# Mutating an antibody against a putative zinc ribbon protein

The target is a putative zinc ribbon domain-containing protein from unclassified Bacteroidota, possibly a single domain of it, and the binder is an antibody Fv.

Target sequence: MEKQICQSCGITLTEENKGLNADKSQNEEYCHYCFNYGEFTEPKMTLDLQIKKLSEMAISNFNLSEDEALTMAKKTLPKLKRWQH

Starting design: VH: QVQLQETGGGLVQPGGSMKISCVTSGFKFDKPTLSWVRQSPGKGLEWVAEIETDEEGTTTYYAPSVKGRFTVSRDDSQNMVYLQMNNLRAEDTGIYYCAQGKGKYSAIAYWGQGTTVTVSS VL: DIVLTQTPLTLPVSPGQRATISCRASQSVGILFLQLANWYQQKPGQPPKLLVHAFTSLESGVPARFSGSGSGTDFTLTIHPVEPEDFATYYCQQNLILPYTFGGGTKLEIK

Folding the sequences together gives this model.
Amino acid sequence: MEKQICQSCGITLTEENKGLNADKSQNEEYCHYCFNYGEFTEPKMTLDLQIKKLSEMAISNFNLSEDEALTMAKKTLPKLKRWQH
Amino acid sequence: QVQLQETGGGLVQPGGSMKISCVTSGFKFDKPTLSWVRQSPGKGLEWVAEIETDEEGTTTYYAPSVKGRFTVSRDDSQNMVYLQMNNLRAEDTGIYYCAQGKGKYSAIAYWGQGTTVTVSS
Amino acid sequence: DIVLTQTPLTLPVSPGQRATISCRASQSVGILFLQLANWYQQKPGQPPKLLVHAFTSLESGVPARFSGSGSGTDFTLTIHPVEPEDFATYYCQQNLILPYTFGGGTKLEIK
Repeated sequence: MEKQICQSCGITLTEENKGLNADKSQNEEYCHYCFNYGEFTEPKMTLDLQIKKLSEMAISNFNLSEDEALTMAKKTLPKLKRWQH
Repeated sequence: QVQLQETGGGLVQPGGSMKISCVTSGFKFDKPTLSWVRQSPGKGLEWVAEIETDEEGTTTYYAPSVKGRFTVSRDDSQNMVYLQMNNLRAEDTGIYYCAQGKGKYSAIAYWGQGTTVTVSS
Repeated sequence: DIVLTQTPLTLPVSPGQRATISCRASQSVGILFLQLANWYQQKPGQPPKLLVHAFTSLESGVPARFSGSGSGTDFTLTIHPVEPEDFATYYCQQNLILPYTFGGGTKLEIK
């Protein structure tokens, strides 16, 4: 737990990309691409869609097979707070 | 092998319009994702627009500097991707490359030779 | 937008020496197990050529004297030893967040 990650999409959080709470204070769990002014920017986003997106990034950037990329995405994304229900 | 060739550049006055084209070949899939990247001496390399097609349909993306003025489109029957540029400004001057990665969300592995667009009075 | 700042703007070196080009991003280019930053070479009159993707992965056909390193917001391209054909302009790029952005370039020049 040495670095903070967006609990919706998994990008690494920095002071510049943190989202905002409804009161405009910084949110410490979500990036501003996913969460702003107390609301998710894409409220209809699903875990399955995030898994698909991350898998495609992994295939394209790490030369992974489809199965390898899917396995890595399914191992990491369900652990994020937004997707734990 | 993947090949990309841009055409249609030239001189245009500020406020004018121009359409540039990219012919594509050598892809394993009918509808590859393609980007437009431009280069100018003042602003360097700048990603401009992208068109992506999958089983869900066609999606387009634009840089803030061109959104509302530029439209990317494709004609799959001719393996062509187009960039319609409206309300052109001096800062749109540059070399326009059509560009493609090896997959969705990838680095840009394939570049055309570029076509020059000059916006000047 | 993620701003990429390259240093130096101009890097004079002699053939045989080591060249180190730095890129600093205004925010991390990482997402979980991925880091989405790339390096391109461009010679006059030519389009950019991809050298390194995902920080450290060399493209096929790129000589082993090129290497990429770094993580988070800081990444570097190293050329050792510099050969005469390596004098060109080098650009970093991030492809995590739209709009994808490029650094301003580093011109590698003969000393």

Every structure and effect described here comes from a computer model of the interface, not from measurement. Binder residues carry H: or L: for the heavy or light chain, target residues have no prefix, and numbering is sequential along each chain.

The starting design straddles a target helix and a neighbouring loop. In CDR-H3, H:Y105 lies against K53, E56 and M57, while H:K104 forms a salt bridge with E56 and a backbone hydrogen bond to S60. From CDR-H2, H:E55 pairs with K52. CDR-L1 makes backbone hydrogen bonds with loop residues G10 and T12, and spreads L:I31, L:L32, L:F33 and L:L34 over a largely hydrophobic surface that includes L54, M57, A58 and F62. L:H53 and L:N95 hydrogen-bond to N61.

Each mutant is built on and compared with the incumbent, the best design so far.

## CDR-H3 and the start of CDR-L1

The first mutant is H:G103->R, and its predicted effect is negative. Glycine only grazes S60, whereas arginine rests against it. However, H:K104 loses its salt bridge with E56, and the light chain trades some hydrophobic contacts for others. In this setting, the added contact apparently does not repay the disturbance around it.

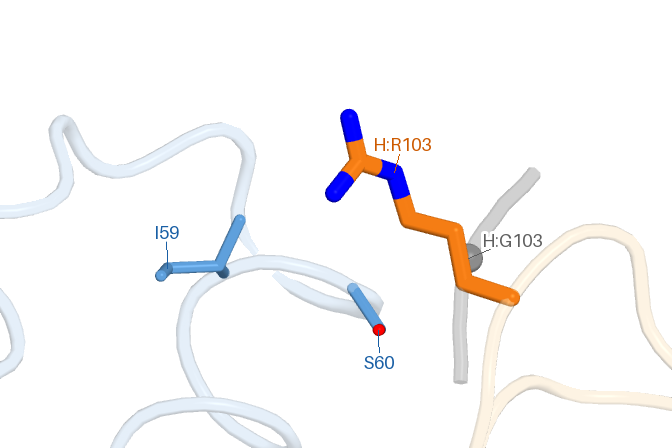
H:G103->R beside I59 and S60, with the old side chain in gray, the new one in orange and target residues in blue. Dashes in these pictures mark polar contacts in a single prediction; the text counts only contacts that most of the models share.

With H:G103->Y, the predicted effect is strongly negative. The model finds no reliable way to seat this mutant, so there are no new contacts to compare. A rigid ring may be hard to fit where glycine sat so close to S60.

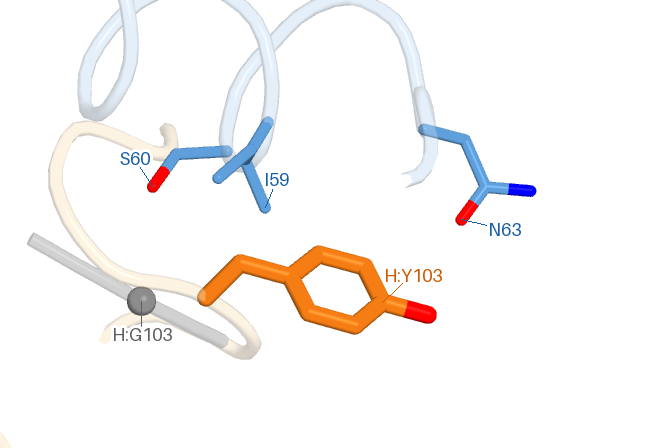
H:G103->Y, overlaid on the incumbent's pose, near I59, S60 and N63.

Combining H:G103->L, L:S28->P and L:I97->Y has a negative predicted effect. Each new residue touches more of the target: leucine meets S60, proline adds T14 to T12, and tyrosine adds I11 to Y33. Yet the E56 salt bridge and the backbone hydrogen bond between L:G30 and T12 both disappear. No single mutation can be blamed, but extra packing may be a poor trade for well-placed polar bonds.

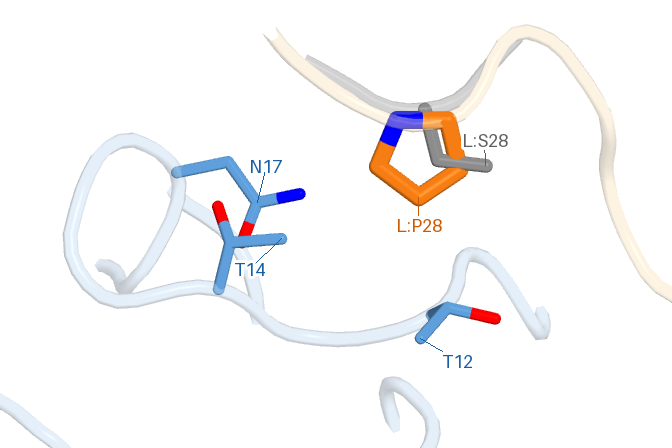
L:S28->P with T12, T14 and N17.

For H:Y105->H with L:L32->R, the predicted effect is strongly negative, and the binder's placement becomes uncertain. Histidine offers less surface than the tyrosine lying along the helix. Arginine brings a charge to where leucine nestles among G10, L54, T76 and L77. Either could be responsible.

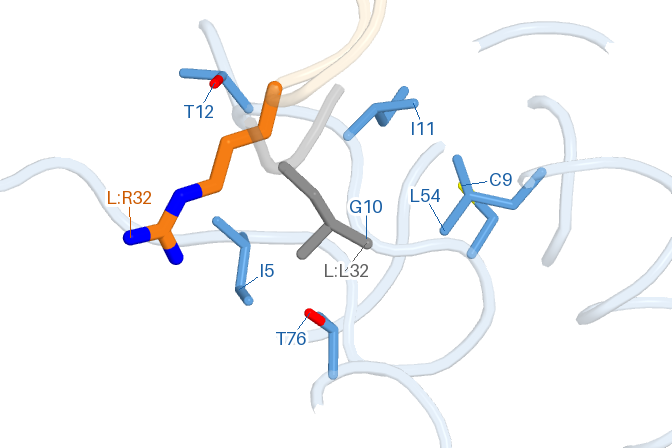
L:L32->R among I5, C9, G10, I11, T12, L54 and T76.

H:S106->T adds just a methyl group, and the predicted effect is negative. The residue's contact moves from S60 to N61. H:K104 loses its bonds to E56 and S60, H:E55 parts from K52, and H:E56 comes near the like-charged E42 of the target. This suggests that even a small branch here shifts the heavy chain.

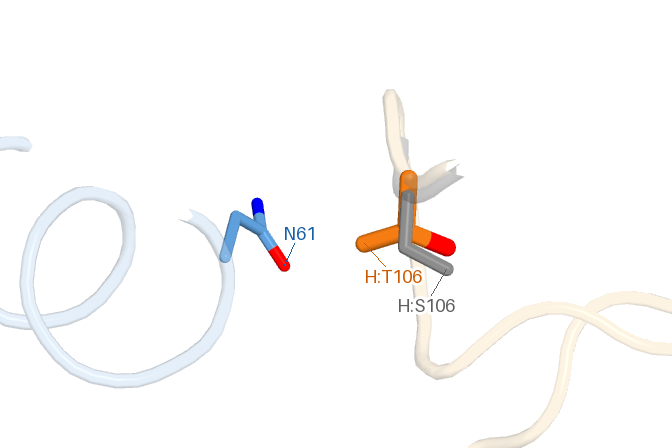
H:S106->T beside N61, with the incumbent overlaid on the mutant's pose.

## The hydrophobic surface and the helix beside it

L:F33->T has a neutral predicted effect. Phenylalanine touches L54, A58, F62 and M72, while threonine makes no lasting contact with the target. The K52 salt bridge also goes, as do the contacts of L:L32 with L77 and L:L34 with M57. The ring seems to contribute less than its many neighbours imply. The starting design remains the incumbent.

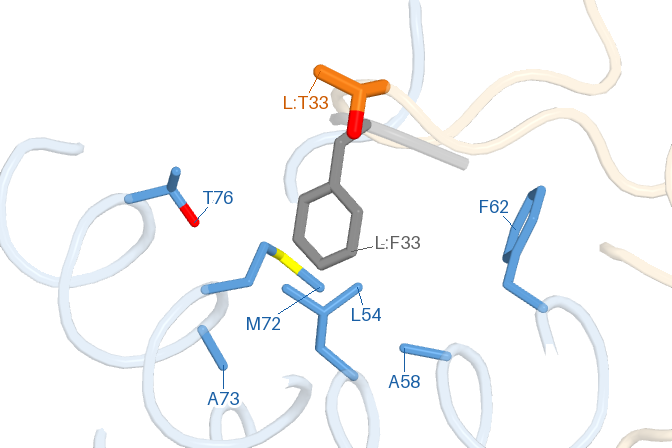
L:F33->T facing L54, A58, F62, M72, A73 and T76.

Pairing H:Y105->R with L:S28->K gives a strongly negative predicted effect. No dependable pose emerges. Arginine replaces a flat ring with a flexible positive side chain next to K53, and lysine puts a long charged residue where serine meets T12. Loss of the tyrosine is a plausible cause, though the pair does not isolate it.

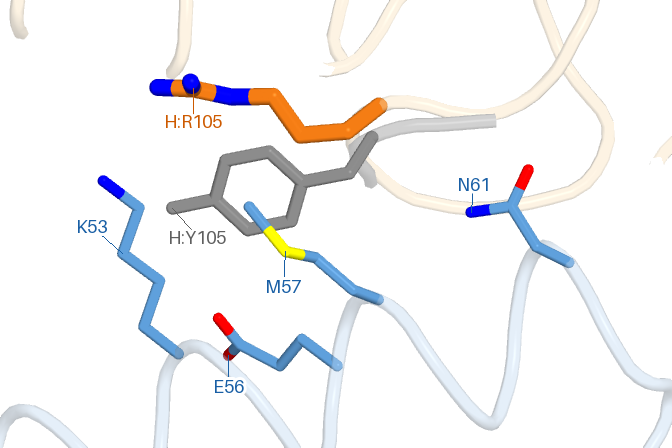
H:Y105->R, overlaid on the incumbent's pose, with K53, E56, M57 and N61.

The predicted effect of H:S106->L is strongly negative. Serine sits against S60, but with leucine the model cannot settle on a complex. Together with the threonine result, this points to a tight space where larger side chains cost progressively more.

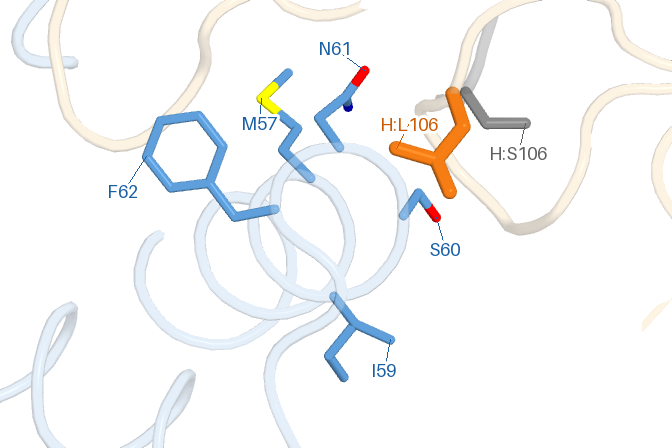
H:S106->L, overlaid on the incumbent's pose, near M57, I59, S60, N61 and F62.

Next comes L:I31->L, whose predicted effect is negative. Leucine keeps G10, I11 and M57 but no longer reaches L54. L:L34 picks up L54, while L:L32 loses T76. The two isomers are similarly hydrophobic, so isoleucine's shape probably fits better between the target's loop and helix.

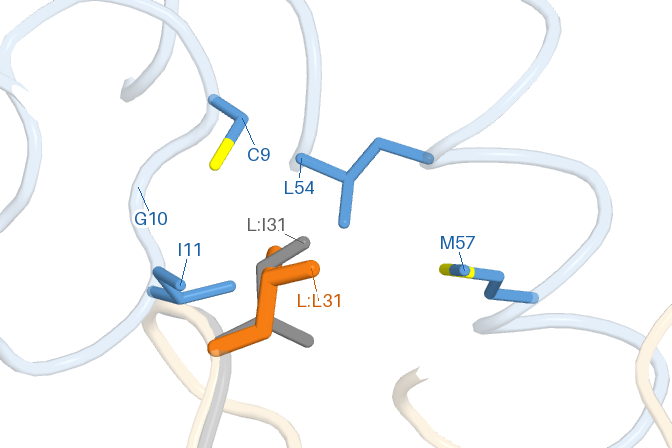
L:I31->L with C9, G10, I11, L54 and M57.

H:G103->N and L:F33->Y together have a strongly negative predicted effect. The model yields no trustworthy pose. One mutation adds a polar side chain beside S60 and the other brings a hydroxyl to a hydrophobic surface, but their costs cannot be separated.

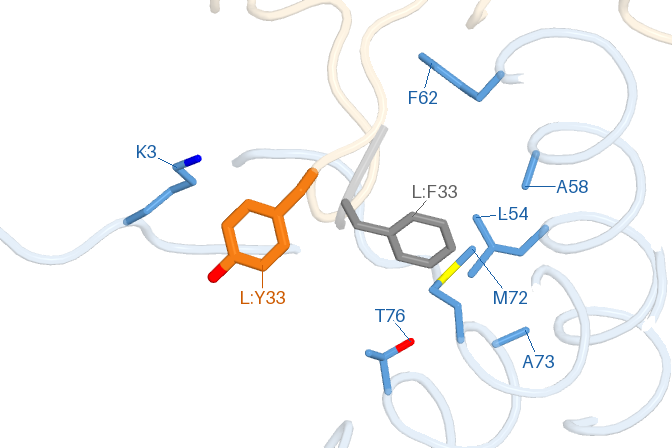
L:F33->Y with K3, L54, A58, F62, M72, A73 and T76.

For L:F33->G, the predicted effect is positive. Glycine gives up the ring's contacts with L54, A58, F62 and M72. Nearby, L:L36 gains F62 and L:L34 loses M57, which hardly explains the result. Since threonine also removes the ring but brings no gain, glycine's backbone freedom may be what helps the loop settle. This mutant becomes the incumbent.

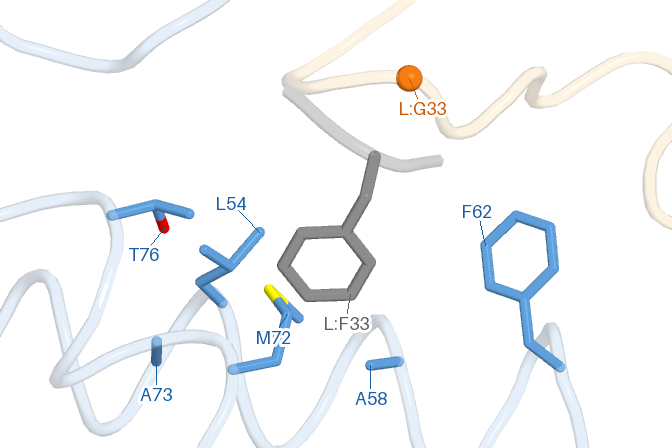
L:F33->G facing L54, A58, F62, M72, A73 and T76.

## CDR-H3 near S60 and CDR-L1 near T12

On that background, H:G103->R with H:A107->P has a positive predicted effect. Arginine now lies against I59 and S60 and hydrogen-bonds to S60, while proline merely brushes S60 and N61, much as alanine brushed N61. H:K104 loses its E56 salt bridge but also escapes the like charge of K52, and L:A54 leaves N61.

The same arginine was unfavourable in the starting design, so context matters. Proline may stiffen CDR-H3 in a useful shape, but L:G33 is also present now, and neither can take sole credit. Both new mutations join the incumbent.

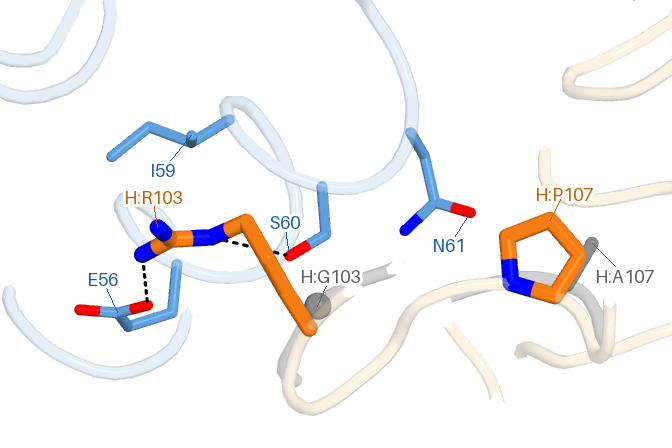
H:G103->R and H:A107->P with E56, I59, S60 and N61.

The mutant carrying H:Y105->D, L:L32->M and L:L36->Y shows a strongly negative predicted effect. Its pose is too uncertain to interpret. Aspartate removes the ring and puts a negative charge near E56, methionine alters the fit against L54 and L77, and tyrosine adds bulk by N61 and F62. Every replacement of H:Y105 so far has fared badly, though always alongside other mutations.

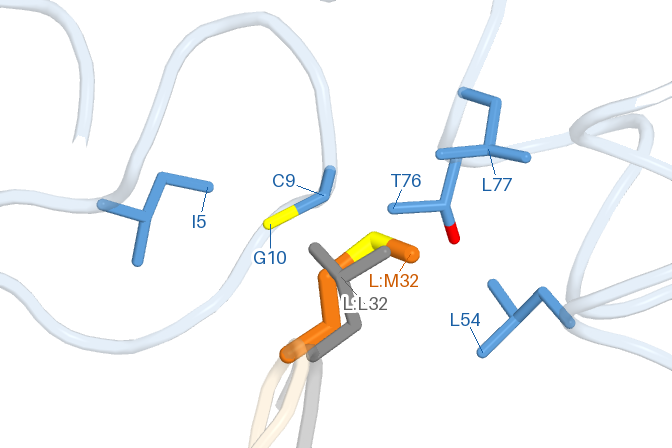
L:L32->M among I5, C9, G10, L54, T76 and L77.

With H:K104->R, L:V29->L and L:G30->S, the predicted effect is positive. Arginine keeps the backbone hydrogen bond to S60 and restores the E56 salt bridge, despite coming near K52. Like valine before it, L:L29 has no stable target contact, and L:S30 preserves the backbone bond with T12. Elsewhere, L:Q27 settles against Y33 and H:R103 loses its hydrogen bond to S60. Arginine's broad charged tip reaching E56 is a reasonable explanation, but the light-chain mutations may contribute. All three are carried forward.

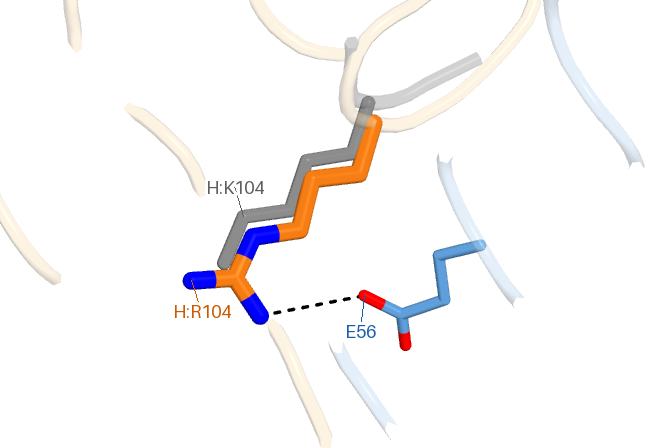
H:K104->R beside E56.

L:S28->G, L:S30->R and L:A54->P produce a strongly negative predicted effect. Glycine gives up serine's contact with T12 and only skims T14, while arginine retains the backbone bond with T12. Proline adds N61 to alanine's contact with F62, but L:H53 loses both its packing and its hydrogen bond with N61, and L:Q27 no longer lies against Y33. Proline may displace the adjacent histidine, although the cause is not isolated. The incumbent stays.

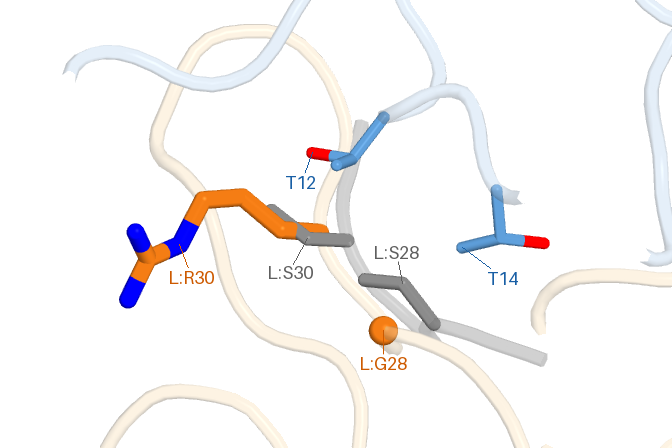
L:S30->R and L:S28->G with T12 and T14.

## The whole interface

The best design carries H:G103->R, H:K104->R, H:A107->P, L:V29->L, L:G30->S and L:F33->G. Its predicted effect relative to the start is strongly positive, and its interface is modelled with confidence.

Final design: VH: QVQLQETGGGLVQPGGSMKISCVTSGFKFDKPTLSWVRQSPGKGLEWVAEIETDEEGTTTYYAPSVKGRFTVSRDDSQNMVYLQMNNLRAEDTGIYYCAQGKRRYSPIAYWGQGTTVTVSS VL: DIVLTQTPLTLPVSPGQRATISCRASQSLSILGLQLANWYQQKPGQPPKLLVHAFTSLESGVPARFSGSGSGTDFTLTIHPVEPEDFATYYCQQNLILPYTFGGGTKLEIK

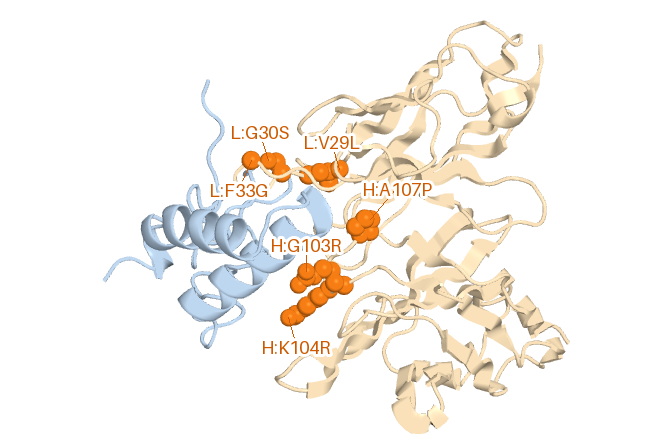
The final complex, with the target in pale blue, the binder in pale orange and side chains that differ from the start as orange spheres.

Along the target helix, the predictions favour keeping tyrosine at H:105 across K53, E56 and M57, and a small serine at H:106. They favour arginine at H:104 facing E56 and at H:103 against I59 and S60, but only as tested with their accompanying mutations, including proline at H:107. N61 keeps L:H53 and L:N95 as hydrogen-bonding partners.

On the light-chain side, the favoured designs preserve the backbone bonds from L:30 to T12 and from L:32 to G10, with L:Q27 bonding to N17 and Y33. They cover the hydrophobic surface with isoleucine at L:31 and leucines at L:32, L:34 and L:36, leaving glycine at L:33.

The predictions argue against enlarging H:106, placing tyrosine at H:103 or swapping L:I31 for leucine. Less certainly, they disfavour replacing H:Y105, putting a charge at L:32 or disturbing L:H53. In the model, this target appears to reward a well-fitting loop more than added side-chain bulk.